The target was a putative pterin-4-alpha-carbinolamine dehydratase from Zhouia amylolytica.

Target sequence: MSILSEDLIKIKLQELEYWDYIDGALHTSLDFKSFRDAFAMMTRIAFEAEAQNHHPDWSNVYNNLSIKLFTHDAGGVTEKDIKMATSIENIIKGE

Starting nanobody, numbered sequentially: DVQLQASGGGSVQAGGSLRLSCVASQNISSFSTIGWYRQVPGSQRERVALIYGDTIEHAGSVEGRFTISRDNAKNSIYLQMNNLKPEDSAVYYCRARKQIKYWGQGTQVTVSS

The predicted pose of the binder on its target:
Amino acid sequence: MSILSEDLIKIKLQELEYWDYIDGALHTSLDFKSFRDAFAMMTRIAFEAEAQNHHPDWSNVYNNLSIKLFTHDAGGVTEKDIKMATSIENIIKGE
Amino acid sequence: DVQLQASGGGSVQAGGSLRLSCVASQNISSFSTIGWYRQVPGSQRERVALIYGDTIEHAGSVEGRFTISRDNAKNSIYLQMNNLKPEDSAVYYCRARKQIKYWGQGTQVTVSS
């Protein structure tokens, strides 16, 4: 599993609306109408993370969900992170 | 539904300075990232500078010459551009992201040698 270069990451993120590369990781912050909606979204993401065996570093406060993706074993962003970010974006857009 | 208006571009000789401004239609403190990008015709947009919380990042090509800042009271994002070079000529776009990315209309910067 190899770390992607910063240039390559930025190119891949041009096709994603929700993600930025910041401080060595992929980041997004989502606001929902309610805690119920935020938690429901977390649940859908959790199933996808389990399916990919790749889990986000995330936090939820009331209606906000902040998600950070990076690959701990690699010490940076890998293709696993890009794949998960893409999947999450598809889940968000499908709602 | 978020509008960003960029201004401050123009023509300047190499070595000169310009200050770009971007005014947002919503409170900029609510955005998770704010930044400046630039684009030369025929190329993809490249990130010039970004603010995320207390973190400020500048592209290596502009490090030490450009400074991004913001003024929450004026809903404004700035890019101070010093020691400009001909290769800095581009259309400069401000960008903000709350959830998705919102772009300004761009402002032309032209640096003559």
């Amino acid at each position: 599993m190899s770390i992607l270069s910063e240039d390559l990451i930025k190119i891949k993120l041009q096709e994603l609306e929700y993600w930025d590369y910041i401080d060595g990781a992929l980041h997004t912050s989502l606001d929902f109408k309610s805690f119920r909606d935020a938690f429901a979204m977390m649940t859908r993401i959790a199933f996808e993370a389990e399916a990919q065996n790749h889990h986000p570093d995330w936090s939820n406060v009331y209606n906000n969900l902040s998600i950070k993706l990076f690959t701990h074993d690699a010490g940076g962003v890998t293709e696993k992170d890009i794949k998960m970010a893409t999947s999450i974006e598809n889940i968000i857009k499908g709602e | 539904d978020v509008q960003l208006q960029a201004s401050g571009g123009g023509s300047v000789q190499a070595g000169g300075s310009l200050r770009l401004s971007c005014v947002a239609s919503q409170n900029i403190s609510s955005f998770s990232t704010i930044g400046w990008y630039r684009q030369v015709p025929g190329s993809q947009r490249e990130r010039v500078a970004l603010i995320y919380g207390d973190t400020i990042e500048h592209a290596g090509s502009v490090e030490g010459r450009f400074t991004i800042s913001r003024d929450n009271a004026k809903n404004s994002i700035y890019l101070q551009m010093n020691n400009l070079k001909p290769e800095d000529s581009a259309v400069y776009y401000c960008r903000a992201r709350k959830q998705i990315k919102y772009w300004g209309q761009g402002t032309q910067v032209t640096v003559s040698s």

All structures and binding effects here came from computation rather than measurement.

The first variant was T55I, in the binder's CDR2, where the threonine had no lasting contact with the target. It was predicted to be a better binder than the starting design and became the incumbent. The isoleucine rested against target I22, and that hydrophobic contact probably outweighed the loss of a hydrogen bond from binder Y52 to target H27.

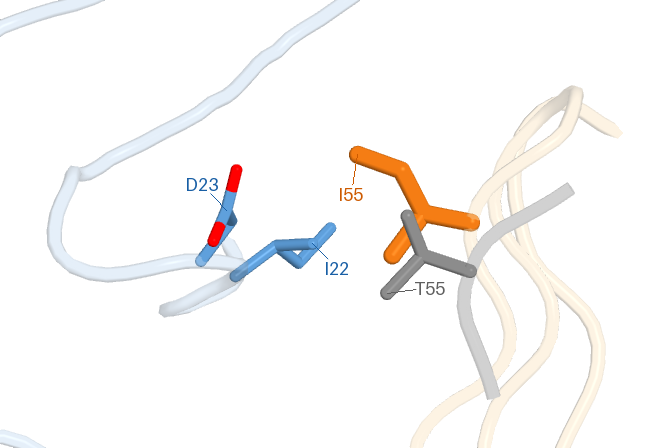
T55I, with the old side chain in gray, the new one in orange, and target I22 and D23 in blue. The close-ups each come from a single predicted structure, whose polar contacts are dashed; some don't hold up in repeat predictions, and the text doesn't count them.

Next, I100V shortened a CDR3 side chain that lay against target E17 and Y18. Predicted engagement held steady, and the incumbent stayed. Valine touched the same residues, so the extra carbon seemed dispensable.

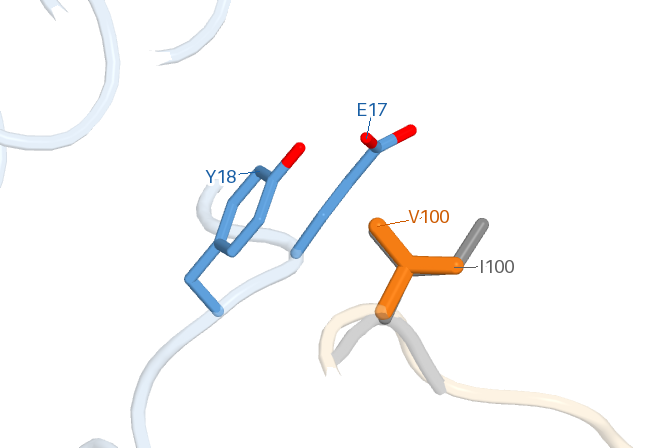
I100V beside target E17 and Y18.

K101E reversed the charge of a CDR3 lysine that hydrogen-bonded to the target backbone at L13, L16 and W19 and paired its own backbone with target E17. The computed binding outlook was strongly negative. No reliable bound arrangement emerged. Backbone carbonyl oxygens welcome a lysine's ammonium group, whereas glutamate presumably had no hydrogen bonds to donate to them.

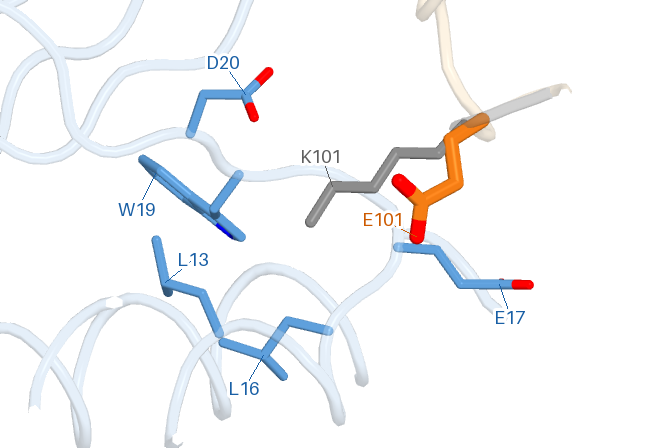
K101E overlaid on the earlier design's pose, with target L13, L16, E17, W19 and D20.

I55K put a charge where the binder's isoleucine had met target I22. Introducing it left modelled binding about the same, and I55 was retained. The lysine formed a salt bridge with target D23, while binder E57 lost its hydrogen bond to that residue's backbone. Gains and losses apparently cancelled.

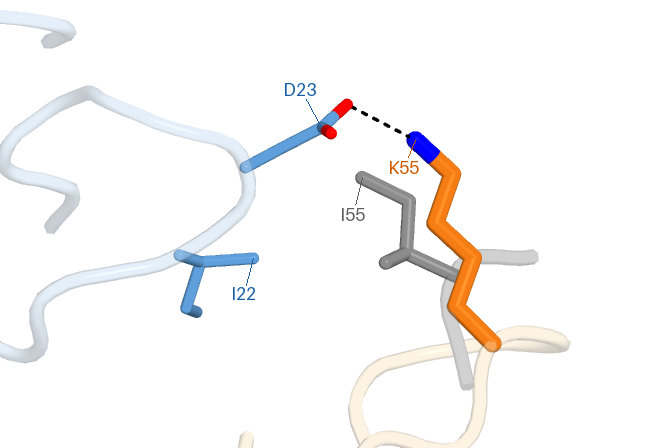
I55K near target I22 and D23.

R95E replaced a CDR3 arginine that formed a salt bridge with target D20. This variant was predicted to be a far worse binder than the incumbent. It could not be placed with confidence, probably because an attractive charge pair had become a repulsive one.

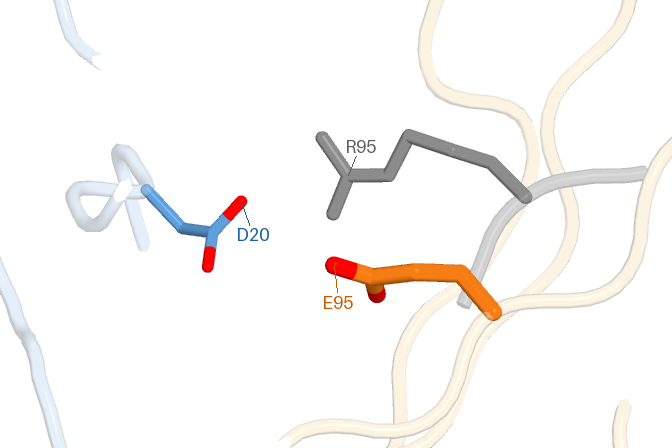
R95E with target D20.

T33K+Y52Q+R95D touched every CDR. Binder T33 had hydrogen-bonded to target D20, R95 had paired with the same carboxylate, and Y52 had leaned on target I22 and H27. Expected engagement faded sharply, with no dependable complex. Another acid at position 95 was a plausible cause, although the replacements could not be judged separately.

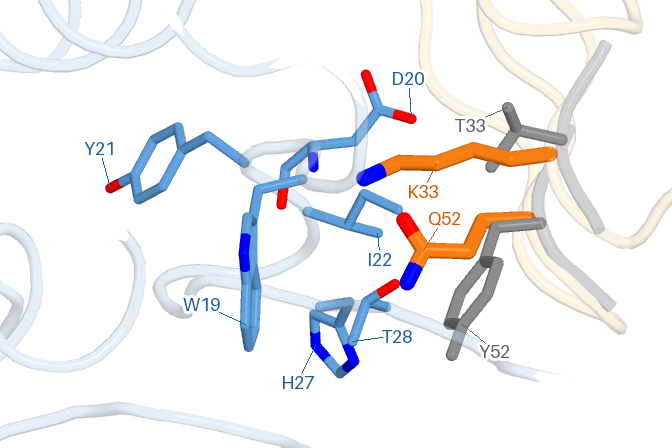
T33K and Y52Q overlaid on the earlier design's pose, with target residues including D20, I22 and H27.

T33S removed a methyl group from the CDR1 threonine that bonded to target D20. The predicted outlook for binding was positive, and this became the incumbent. Serine kept the hydrogen bond, while binder L50 gained contact with target D20 and binder I55 with target D23. The smaller residue may have let its neighbours settle closer.

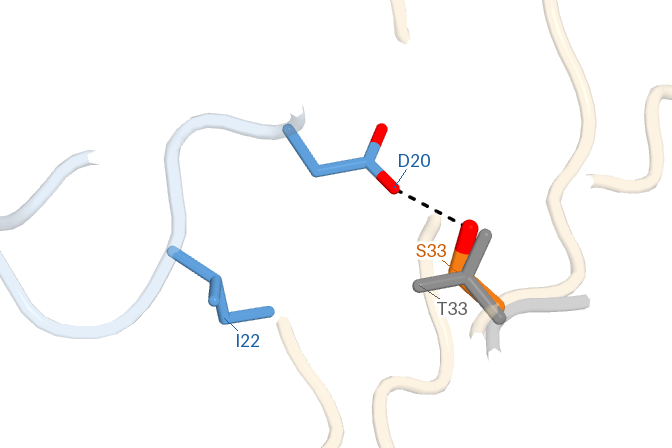
T33S beside target D20 and I22.

R97H changed a CDR3 arginine that lay against target Y18 and D20, bonding to the backbone of the first and forming a salt bridge with the second. Introducing it lowered predicted binding greatly. Histidine kept the backbone bond and touched target W19, but its link to D20 was now an ordinary hydrogen bond, and binder Q99 lost contact with target Y18. The salt bridge was perhaps surrendered without enough in return.

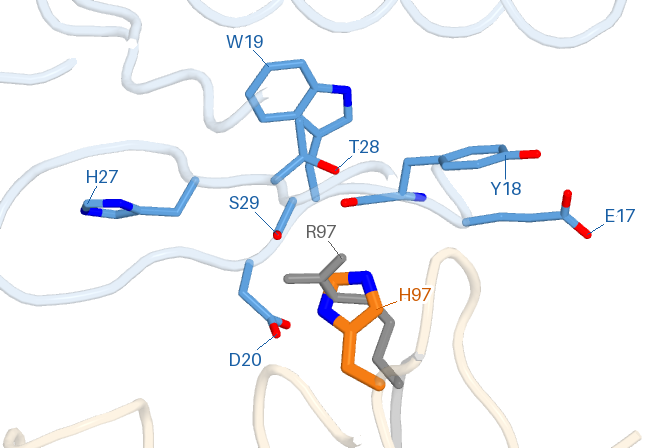
R97H among target residues including Y18, W19 and D20.

I55Y placed an aromatic ring where the binder's isoleucine touched target I22 and D23. The variant was modelled as a worse binder than the incumbent. Tyrosine reached both residues, but binder E57 lost its hold on them and binder L50 left target D20, suggesting that the ring crowded its neighbours.

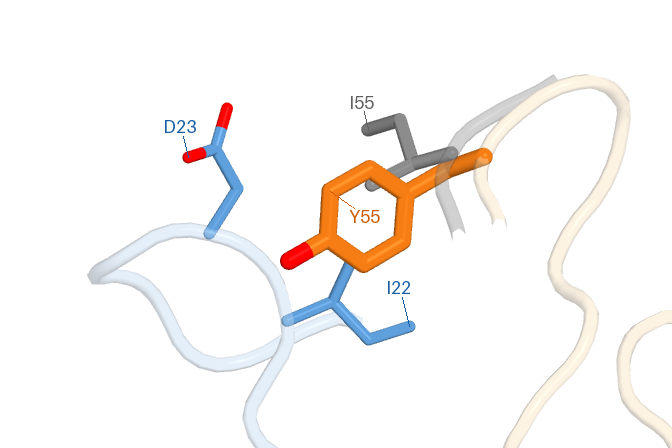
I55Y next to target I22 and D23.

S33G removed the binder hydroxyl that bonded to target D20. Computed engagement fell steeply. Glycine made no consistent contact, and binder K101 gained a salt bridge with target D20 while losing its bond to the target backbone at L13. The hydroxyl probably helped keep the surrounding interface in register.

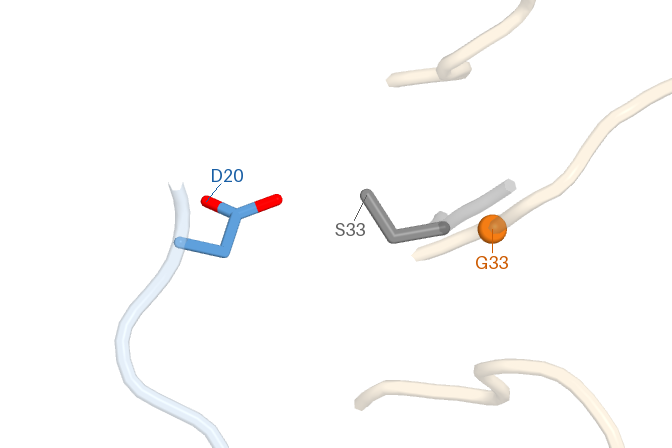
S33G with target D20.

Q99H altered a CDR3 glutamine that touched target Y18 and L30 and hydrogen-bonded to the target backbone at D31. The predicted binding outlook was neutral, so the incumbent stood. Histidine preserved those interactions and added packing against D31, apparently serving as an equivalent polar partner.

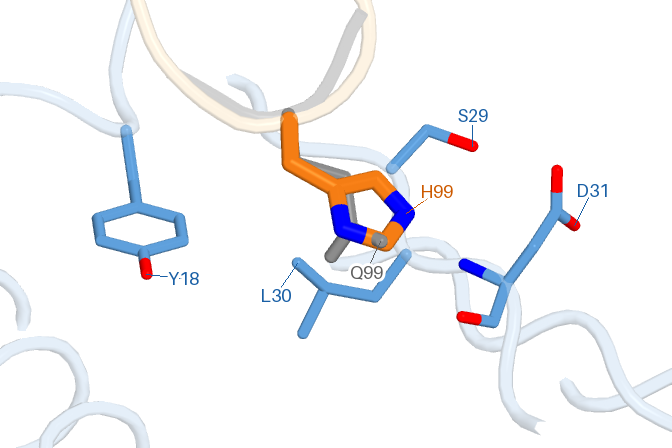
Q99H alongside target Y18, S29, L30 and D31.

In S33K+E57D+R97Y, the outgoing serine and arginine had both bonded to target D20, while the CDR2 glutamate had touched target I22 and the backbone of D23. Introducing the set reduced expected binding severely. No trustworthy pose remained. Bulkier groups near D20 may have fitted poorly, but no single replacement could be blamed.

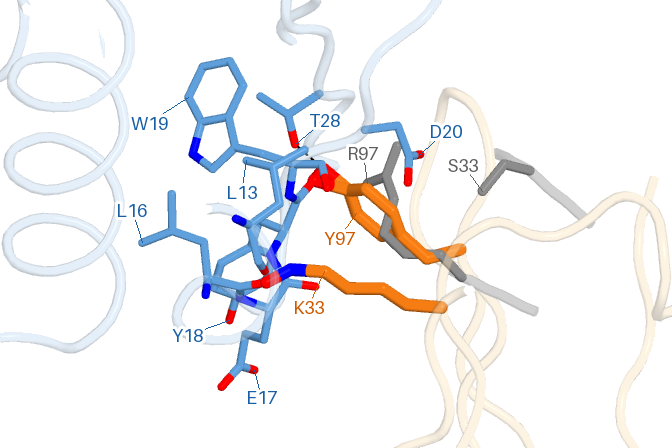
R97Y and S33K with target residues including Y18, W19 and D20.

I100P put proline at the binder position resting on target E17 and Y18. It was predicted to bind far worse than the incumbent. That packing survived and binder R97 even gained contacts, although binder K101 lost its bond to the backbone of target W19. The contacts alone hardly explained so large a drop; proline's rigid backbone, which lacks an amide hydrogen, may have suited the loop badly.

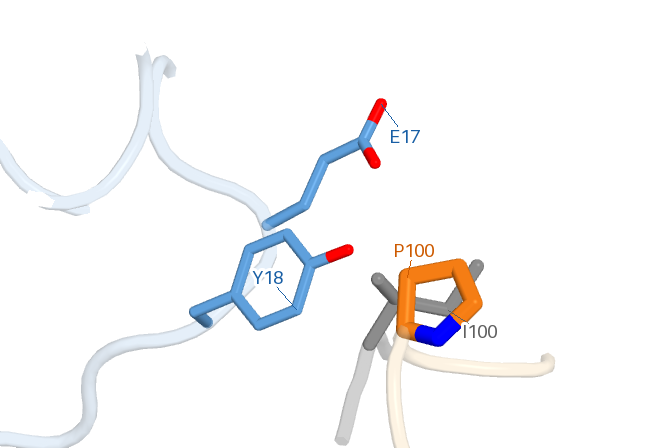
I100P beside target E17 and Y18.

S33I+Y52R+I100M replaced the serine bonded to target D20, the tyrosine against target I22 and H27, and the isoleucine against target E17 and Y18. Modelled engagement weakened drastically, and the binder found no convincing placement. Losing the hydroxyl at 33 was a reasonable suspect, given S33G, but the other replacements could also have contributed.

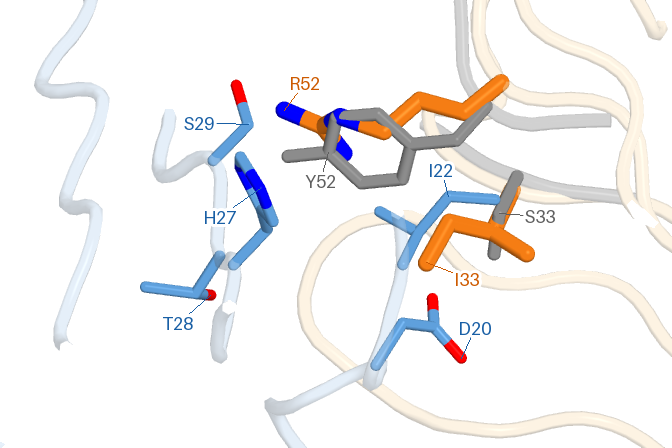
Y52R and S33I overlaid on the earlier design's pose, with target D20, I22, H27, T28 and S29.

S32H+L50G+R97I changed a CDR1 serine that grazed target S29, a CDR2 leucine against target D20 and I22, and the arginine bonded to target Y18 and D20. The computed outlook for binding was very poor. No well-defined complex appeared. Giving up the leucine's packing and a salt bridge together may have been too costly, though their shares were unknown.

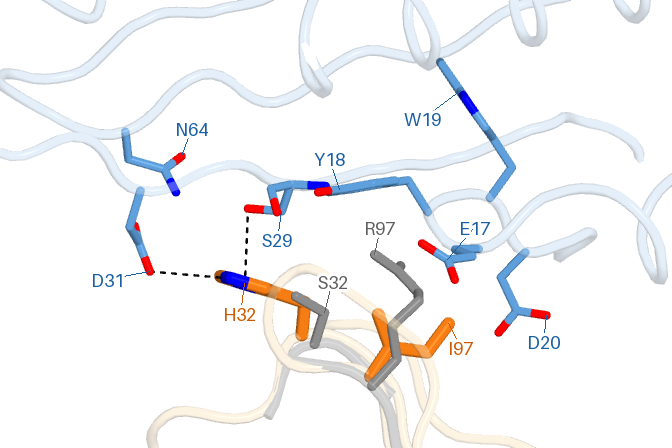
R97I and S32H with target residues including Y18, D20 and S29.

R97L+Q99R+I100G reworked CDR3, where R97 had engaged target Y18 and D20, Q99 target Y18, L30 and D31, and I100 target E17 and Y18. Introducing these replacements raised predicted binding greatly, making this the incumbent. Leucine nestled against target Y18 and W19, arginine kept the Y18 contact and the D31 backbone bond, and glycine took over from binder K101 the backbone pairing with target E17. Binder S32 and Y52 also gained hydrogen bonds to the target backbone, at S29 and T28 respectively. A more flexible loop with hydrophobic packing may have repaid the lost salt bridge, but the credit belonged to the combination.

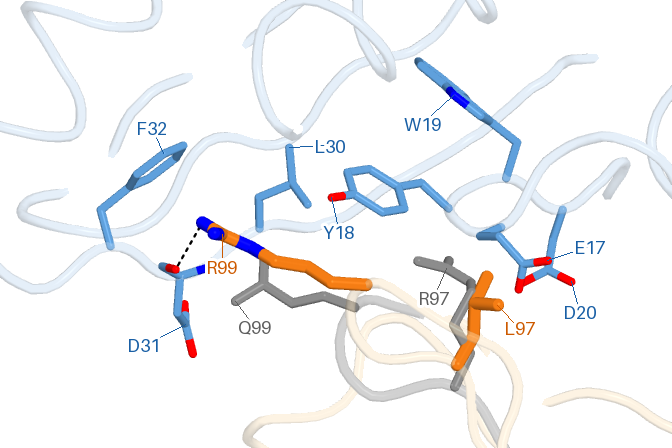
R97L and Q99R among target residues including Y18, W19, D20 and D31.

The best design overall therefore carried T33S+T55I+R97L+Q99R+I100G and was predicted to bind far better than the start, with a confidently modelled interface.

Final sequence: DVQLQASGGGSVQAGGSLRLSCVASQNISSFSSIGWYRQVPGSQRERVALIYGDIIEHAGSVEGRFTISRDNAKNSIYLQMNNLKPEDSAVYYCRALKRGKYWGQGTQVTVSS

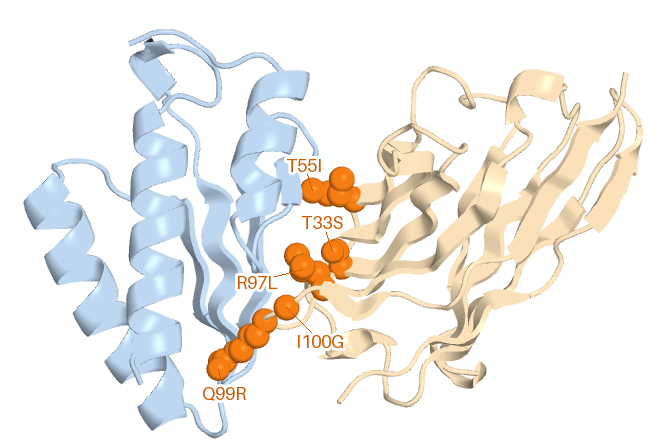
The whole final complex, with the target in pale blue, the binder in pale orange, and side chains that differ from the start as orange spheres.

Taken together, the predictions favored a binder that met target D20 with a positive charge at 95 and a small hydroxyl at 33, and offered a lysine at 101 to the target backbone around L13 and L16. Around target I22, the favored design packed L50, Y52 and I55, with lysine an equal alternative at 55. In CDR3, the predictions preferred leucine at 97, arginine at 99 and glycine at 100 as a set, covering target Y18 and W19 and bonding to exposed backbone. They disfavored acids at binder positions 95 and 101, glycine at 33, tyrosine at 55, histidine alone at 97 and proline at 100. Large residues at 33 also fared badly, though they were tried only in combinations.